# Nanobody substitutions at the surface of phage FluMu protein gp41

The starting design is a nanobody (VHH) that sits with all three CDR loops against phage FluMu protein gp41, from Burkholderiales. Every structure here is computed, and the effect of each substitution is inferred from those predictions rather than measured.

Target sequence: MPNFVGKFKKGMKIGKEVHMDYELREMTTEDMLEAEVEAPLSTPMNYKAAVAARQLVRVGSYEGPFTTGMVRKLHPVDFNELTMVGLDEVAKLGEDSSPSVETD

Starting nanobody: ELQLVESGGGLVQAGGSLTVSCAASGDTSSIVIMGWSRQAPGKERELVAEIDEDGSADYADTVKGRFTISRDNAKNTLYLQMNSLKPEDTAMYYCAAFTFVGSKQDKHWGQGTQVTVSG

Predicted starting complex, target first:
């Protein structure tokens, strides 16, 4: 699947400047497992930040590295949207794999 | 211009501890991330740890739980506290800084400091 290209509403601070454009690659199982080591599942918002930091390909023209801290500093609107992109992909896969074509 | 100077390397016995430092000078305001990498003889340089300006850190699996990266923004100094040292930690340790300003990203390296673990 192609990378998701989006815009923050408030933006991410990189150095002294705030950037609005971002690109997010598809979440992998490795991202999930590595994020779990970094942030226990008992802190689910911190876990989501750790996964998103691994998925970020670029913000503006900055191509990384990204830290979980950079994601944790996002305005809540941007944090919620960024972290929900991966959840929407999983939810879409679940819907696609439960078709109603087996109706009698 | 940005300059990075490492110090604190030396000889230490296995199981011991050592702190290495990196002093940053010049145009430090554009630094986004600083980190440590290491290179053993005959091997490729590998990332050890990285830290952002707010103190959020990431570590290589081989050093997690033994090494701690920290940053003193007032002194523009990066530290790596190395505990429970092993002979395989023997390497030249390099400080790195990633800068980003005006949509331009650059990477800067120091000259390195030698850490030798015997035993």
């Amino acid at each position: 699947m192609p990378n998701f290209v989006g815009k923050f509403k408030k933006g991410m601070k990189i150095g002294k400047e705030v950037h609005m454009d971002y690109e997010l690659r598809e979440m992998t199982t490795e991202d999930m497992l590595e994020a779990e080591v970094e942030a226990p599942l008992s802190t689910p918002m911190n876990y989501k930040a750790a996964v998103a930091a691994r998925q970020l390909v670029r913000v503006g023209s900055y191509e990384g590295p990204f830290t979980t801290g950079m994601v944790r500093k996002l305005h809540p609107v941007d944090f919620n949207e960024l972290t929900m992109v991966g959840l929407d992909e999983v939810a879409k896969l679940g819907e696609d794999s439960s078709p109603s074509v087996e109706t009698d | 211009e940005l300059q990075l100077v490492e110090s604190g390397g030396g000889l230490v016995q296995a199981g011991g501890s050592l702190t290495v430092s990196c002093a940053a000078s010049g145009d430090t305001s554009s630094i986004v991330i600083m980190g440590w990498s290491r290179q053993a003889p005959g091997k490729e340089r590998e990332l050890v740890a990285e830290i952002d300006e707010d103190g959020s850190a990431d570590y290589a699996d081989t050093v997690k739980g033994r090494f701690t990266i920290s940053r003193d923004n007032a002194k523009n100094t990066l530290y790596l506290q190395m505990n429970s040292l092993k002979p395989e930690d023997t390497a030249m340790y390099y400080c790195a800084a990633f800068t980003f300003v005006g949509s331009k990203q650059d990477k800067h390296w120091g000259q390195g400091t030698q850490v030798t673990v015997s035993g």

Numbering runs sequentially along each chain, without an antibody scheme. In CDR1, V32 rests on target I14 and Y62, and I33 on target P65 and T67. CDR2 lies along target P65, T67, G69 and K73. In CDR3, F98 meets target P65, F100 nestles among target I14, H19, S61 and Y62, and S103 and Q105 supply hydrogen bonds.

Each mutant is made from the parent sequence, the best design so far, and is compared with it.

## D58R

Is D58R expected to increase the nanobody's affinity for the target?

Prediction: Yes, an increase is expected. In CDR2, D58 sits near the like-charged target E38. Arginine removes that pairing and hydrogen-bonds to the backbone of target F66. These gains appear to outweigh two new like-charge approaches, binder R58 to target R54 and binder D61 to target E34. D58R joins the parent sequence.

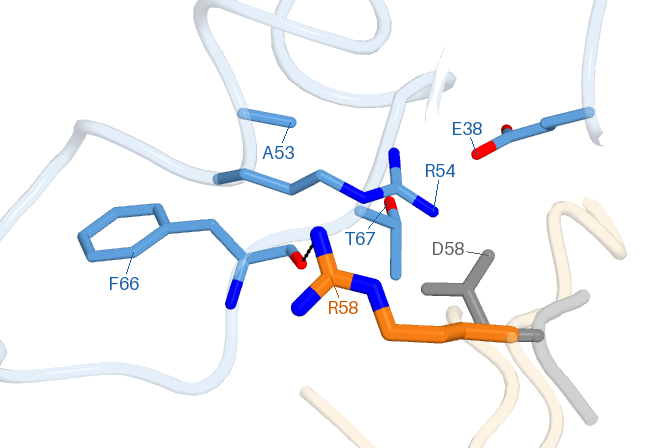
D58R, with the old side chain in gray, the new one in orange, and target E38, R54 and F66 in blue. These views use one predicted model apiece and draw its polar contacts as dashes; some don't hold up in repeat predictions, and the text doesn't count them.

## Q105K

If the binder carried Q105K, would its binding get stronger?

Prediction: No, it is predicted to weaken sharply. Q105 in CDR3 lies against target Y62 and hydrogen-bonds to the backbone of target E63 and G64. With lysine, the nanobody has no reliable modelled placement. A longer, positive side chain may be a poor substitute for the amide.

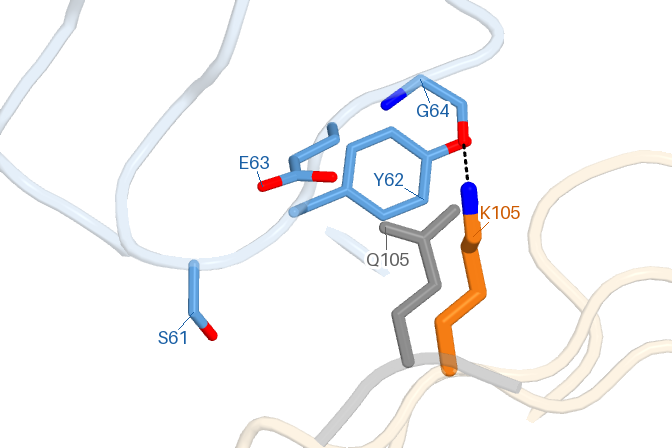
Q105K beside target Y62, E63 and G64.

## Q105F

Would Q105F be considered an affinity-maturing change?

Prediction: No, it severely erodes predicted affinity. The mutant's pose is too uncertain to read contacts from. A phenyl ring cannot make glutamine's hydrogen bonds to the backbone of target E63 and G64, which may explain the loss.

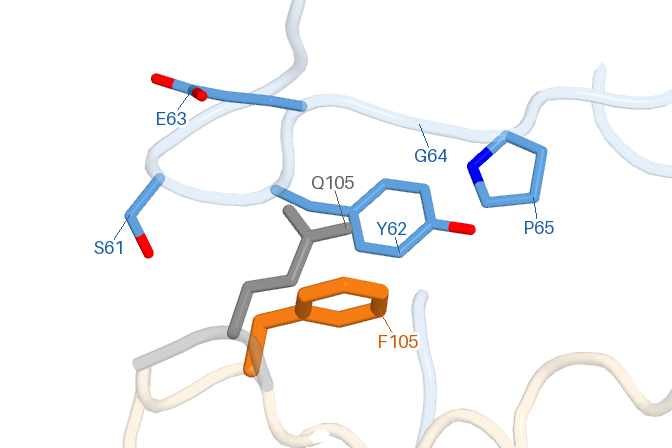
Q105F with target residues S61 through P65.

## S56D and K107D

Are S56D and K107D together expected to increase affinity?

Prediction: No, a decrease is expected. In CDR2, S56 hydrogen-bonds to the backbone of target G69, whereas aspartate leans on G69 and forms a salt bridge with target R72. Binder I33 and K64 pick up packing on target T67 and V37, respectively. Position 107 in CDR3 has no lasting target contact in either form. The lost hydrogen bond may outweigh the gains, though neither substitution is tested alone.

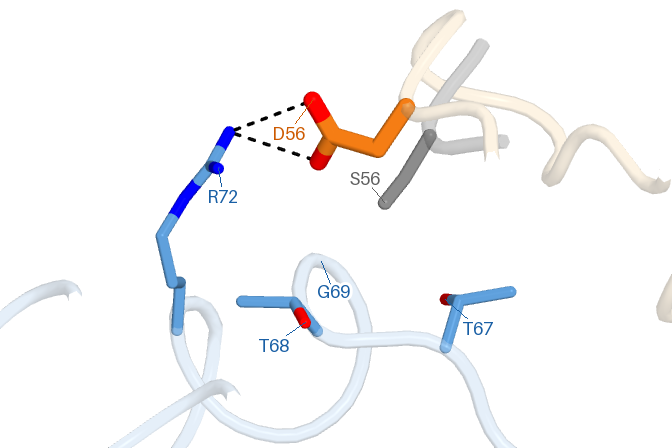
S56D near target T67, G69 and R72.

## V32A and R58Y

If the binder carried V32A and R58Y, would it bind more tightly?

Prediction: No, modelled binding becomes much weaker, and no dependable pose emerges. Alanine trims the CDR1 side chain that rests on target I14 and Y62, while tyrosine replaces the CDR2 arginine bonded to the backbone of target F66. Either substitution, or both, could be responsible.

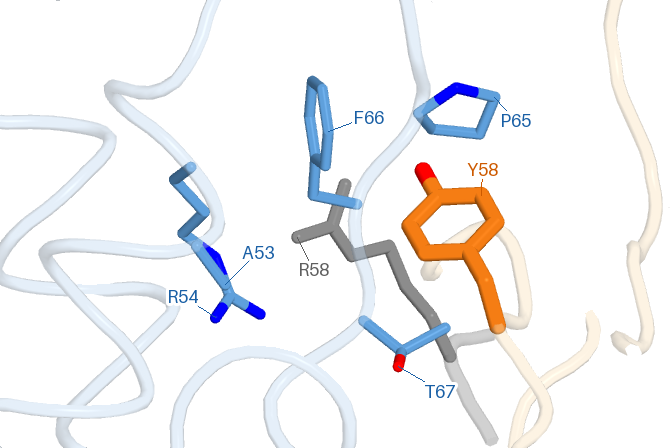
R58Y alongside target R54, P65 and F66.

## S29K and S56H

Would S29K with S56H count as affinity maturation?

Prediction: No, the pair erodes computed affinity. Position 29 in CDR1 only grazes target K16, as either serine or lysine. In CDR2, H56 lies against target G69 without serine's hydrogen bond to its backbone. That loss is a plausible cause, although the two substitutions cannot be separated here.

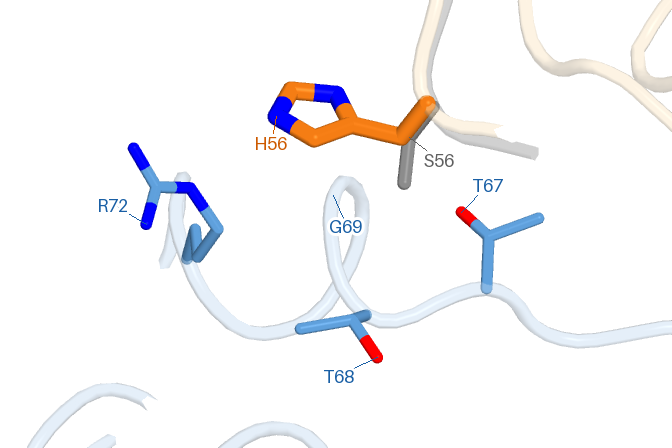
S56H with target T68, G69 and R72.

## V32T and R58K

Is affinity expected to rise with V32T and R58K?

Prediction: No, a large decrease is expected, and the complex cannot be modelled with confidence. Threonine keeps the branched shape of binder V32 but brings a hydroxyl to the nonpolar contact with target I14 and Y62. Lysine keeps the charge of binder R58 but lacks its broad hydrogen-bonding group. Either difference could matter.

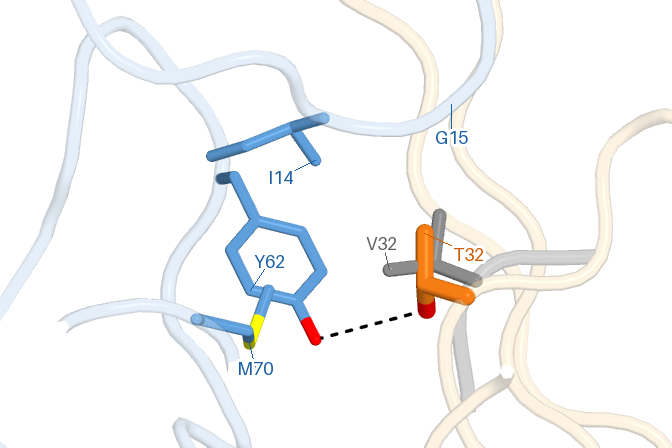
V32T among target I14, Y62 and M70.

## G102N

With G102N, would binding get stronger?

Prediction: Yes, it is predicted to strengthen. G102 in CDR3 hardly reaches target E17, whereas N102 makes a backbone hydrogen bond to it. Its neighbours join in: binder F100 now packs against E17, and binder S103 gains a backbone hydrogen bond to the same residue. Replacing a flexible glycine may settle the loop against this target strand. The parent sequence now carries D58R and G102N.

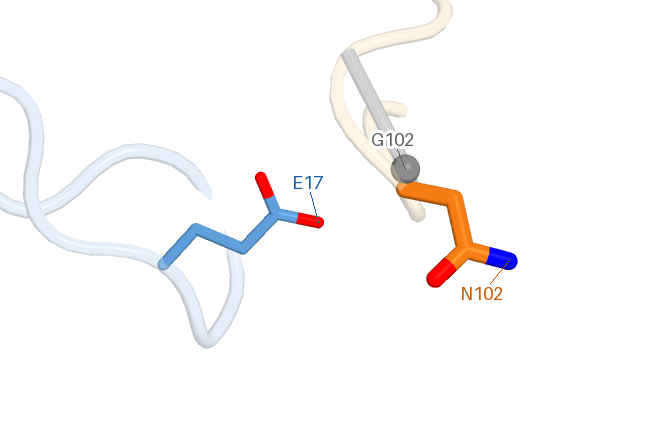
G102N next to target E17.

## S56L

Would S56L be an affinity-maturing substitution?

Prediction: No, it lowers predicted affinity. Leucine rests on target T68 and gives up serine's hydrogen bond to the backbone of target G69. Binder I33 gains contact with target M70, but binder D54 loses its packing on target K73. All three replacements of S56 so far lose the same bond, suggesting that a small hydroxyl suits this spot.

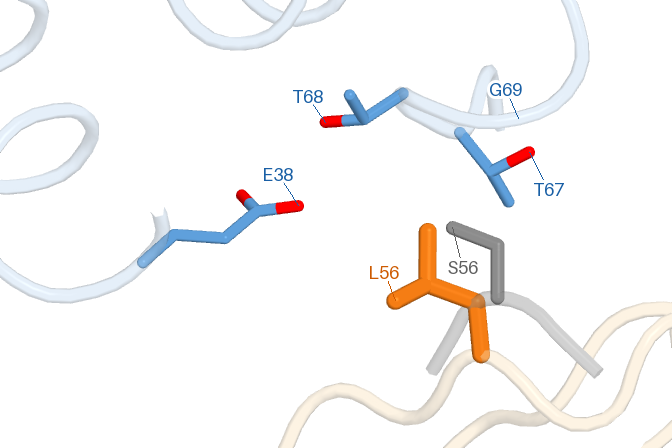
S56L beside target T67, T68 and G69.

## Q105E

Is Q105E expected to increase affinity?

Prediction: No, little change is expected. Glutamate keeps the contact with target Y62 and the hydrogen bond to the backbone of target E63, though the bond to target G64 goes. Set against lysine and phenylalanine, this suggests that the site favors glutamine's shape with a polar tip. The parent sequence retains Q105.

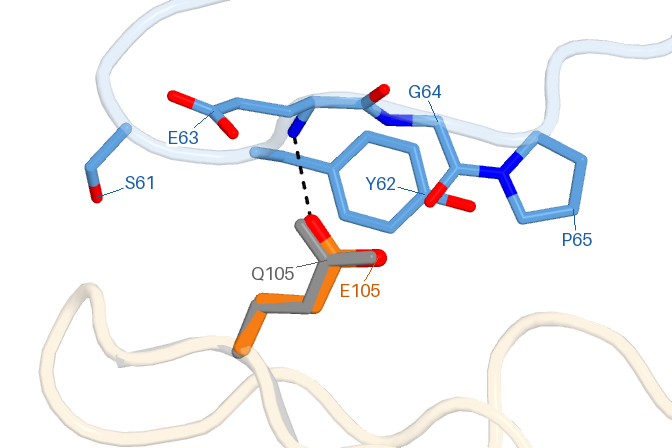
Q105E near target Y62, E63 and G64.

## S29R

If the binder carried S29R, would it hold the target more firmly?

Prediction: No, modelled binding stays about the same. Like serine, arginine at this CDR1 position only brushes target K16. It probably lies too far toward the rim for the added charge to count, and it is not carried forward.

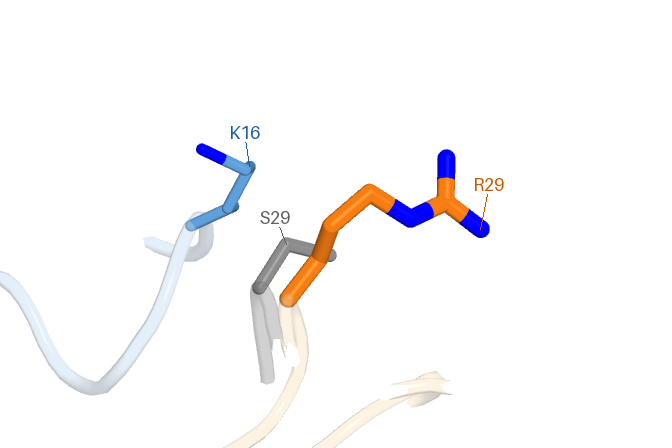
S29R with target K16.

## V32Y and F100N

Would V32Y with F100N mature affinity?

Prediction: No, computed affinity falls steeply, and the mutant has no trustworthy pose. In the parent sequence, V32 and F100 both cover target I14 and Y62, with F100 also reaching target E17, H19 and S61. Tyrosine may crowd this patch from CDR1, while asparagine removes a broad aromatic face from CDR3. Their separate effects are unknown.

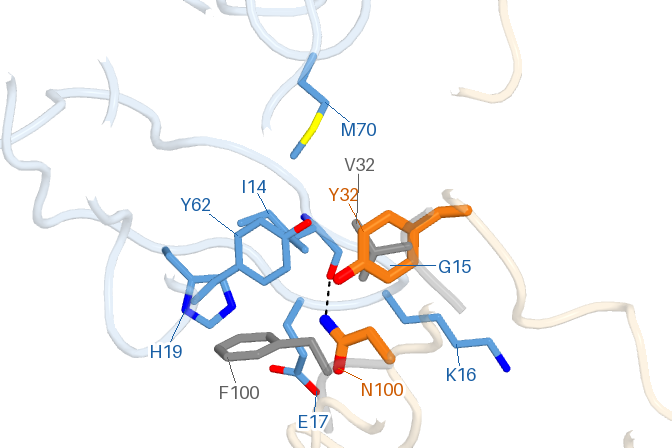
F100N and V32Y around target I14, E17, H19 and Y62.

## S29A

Is an affinity gain expected from S29A?

Prediction: No, essentially no change is expected. Alanine makes the same glancing contact with target K16 as serine does. Since both alanine and arginine are tolerated, binder position 29 seems to contribute little. The parent sequence keeps serine.

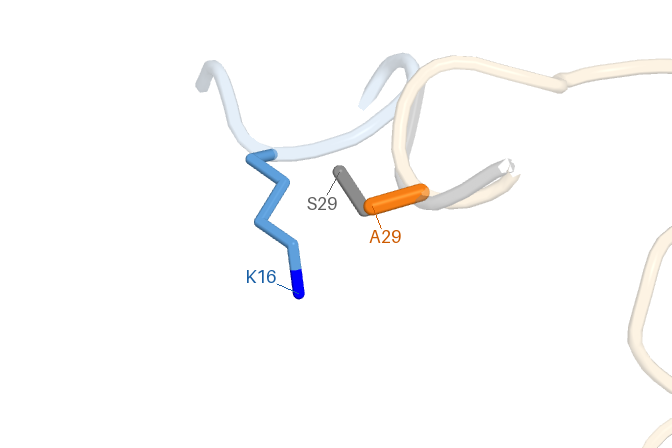
S29A beside target K16.

## S103Y

If the binder carried S103Y, would binding strengthen?

Prediction: No, it is predicted to weaken greatly. S103 in CDR3 makes backbone hydrogen bonds to target E17 and S61. Tyrosine keeps the latter and rests on target H19, but binder positions 100, 102 and 103 all lose their hold on E17. A new hydrogen bond from binder S29 to target K16 evidently does not compensate. The bulky ring probably shifts the loop away from E17.

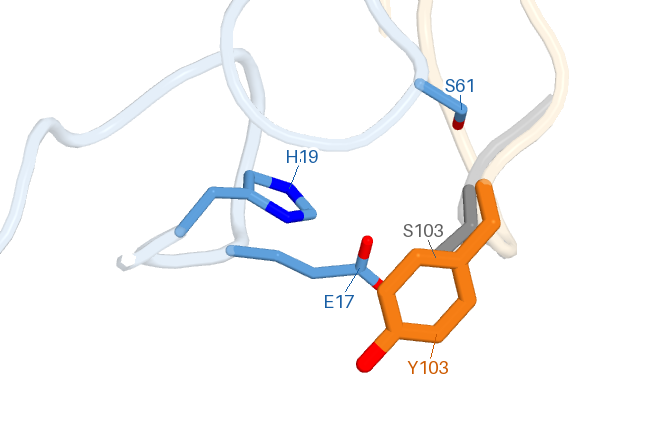
S103Y among target E17, H19 and S61.

## Q105F in the presence of G102N

Would Q105F mature affinity now that the parent sequence includes G102N?

Prediction: No, predicted affinity again drops sharply, with no reliable placement of the nanobody. The added CDR3 contacts with target E17 apparently cannot make up for losing the polar side chain that binds the backbone of target E63 and G64.

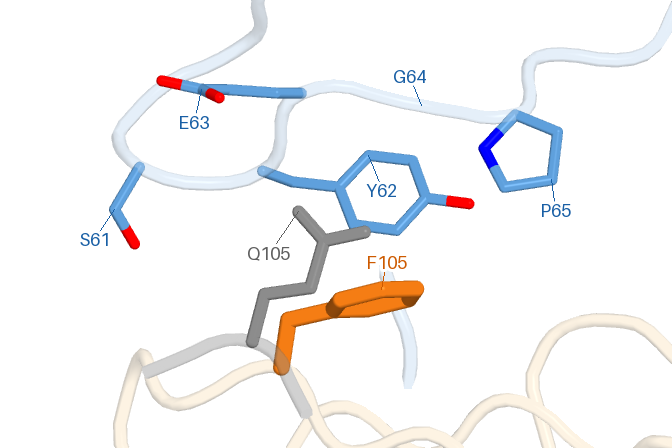
Q105F alongside target Y62, E63, G64 and P65.

## V101Y

Is V101Y expected to raise affinity?

Prediction: No, it is expected to stay much the same. Valine and tyrosine alike only skim target E17. Although its CDR3 neighbours engage the target, this side chain seems to have little to pack against. V101 stays in the parent sequence.

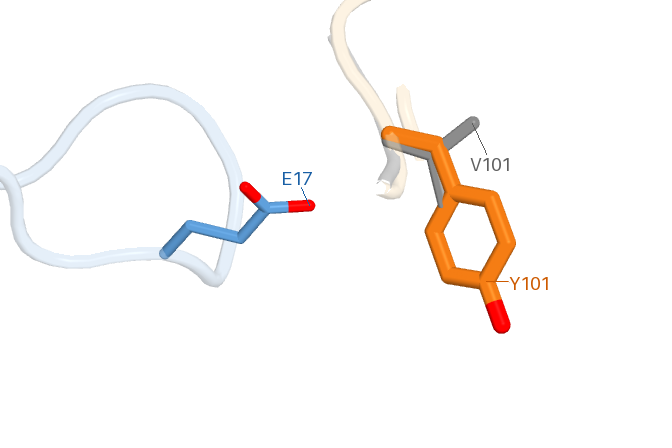
V101Y near target E17.

## R58H

With R58H, would the nanobody bind more strongly?

Prediction: No, computed binding stays about level. Histidine exchanges arginine's hydrogen bond to the backbone of target F66 for faint contacts with target E38, F66, T67 and T68. The benefit of D58R may therefore owe more to removing a negative charge near target E38 than to that bond. R58 is retained.

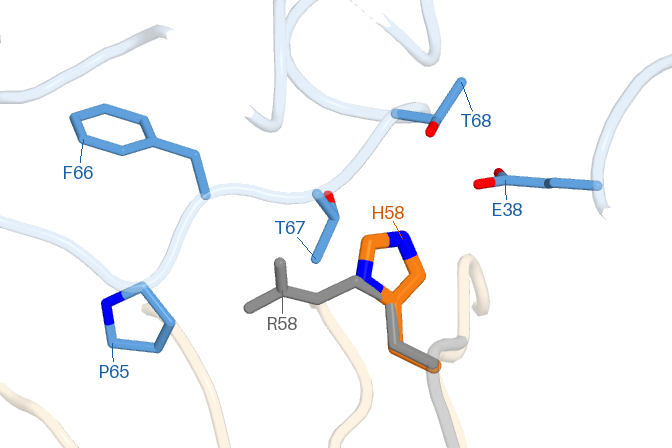
R58H with target E38, F66, T67 and T68.

## S30N and I33V

Would S30N with I33V be considered affinity-maturing?

Prediction: Yes, the pair improves predicted affinity. In CDR1, S30 has no persistent target contact, while asparagine lightly touches target K16. The smaller V33 rests on target P65, as isoleucine does. These small differences do not explain the gain, and neither substitution can be credited alone. Both are carried forward.

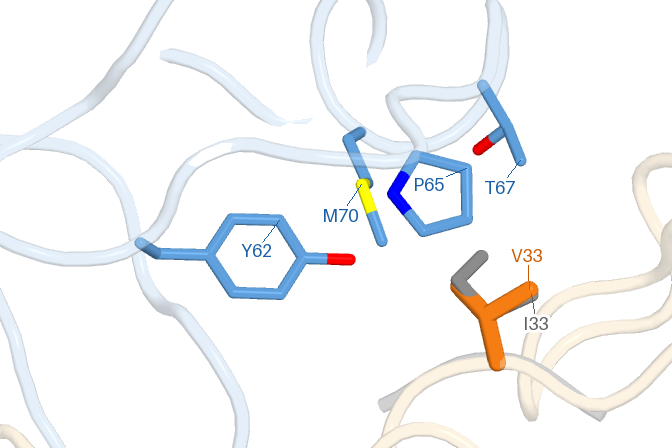
I33V beside target Y62, P65, T67 and M70.

## The resulting design and what the target favors

The best design of the series carries S30N, I33V, D58R and G102N. Its predicted binding is far better than that of the starting design, and its interface is modelled with confidence.

Final nanobody: ELQLVESGGGLVQAGGSLTVSCAASGDTSNIVVMGWSRQAPGKERELVAEIDEDGSARYADTVKGRFTISRDNAKNTLYLQMNSLKPEDTAMYYCAAFTFVNSKQDKHWGQGTQVTVSG

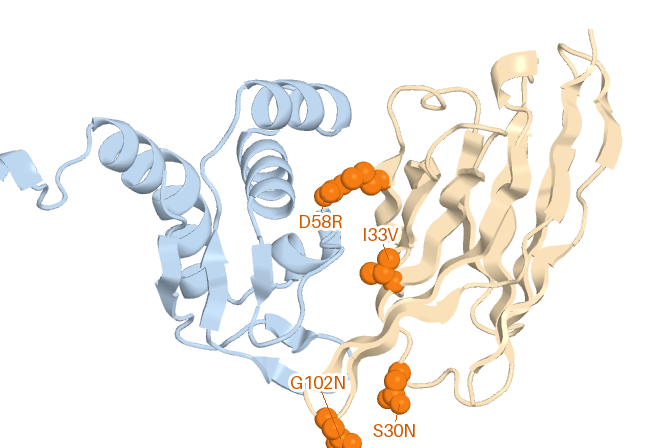
The whole final complex, with the target in pale blue, the binder in pale orange, and side chains that differ from the start as orange spheres.

The predictions favor nonpolar cover for two target patches: binder V32 and F100 over target I14 and Y62, and binder V33 and F98 over target P65. Every mutant altering V32 or F100 fares far worse, though each carries two substitutions.

Around that core, they favor polar residues of fitting size. In CDR3, N102 and a small S103 hold target E17, while glutamine or glutamate at 105 meets the backbone of target E63. In CDR2, D52 hydrogen-bonds to target T67, D54 forms a salt bridge with target K73, and S56 bonds to the backbone of target G69. Arginine or histidine suits binder position 58, and binder positions 29 and 101 tolerate the single substitutions tried.

The predictions argue against a binder with aspartate at 58, a larger side chain in place of S56, a bulky ring at 103, or lysine or phenylalanine at 105.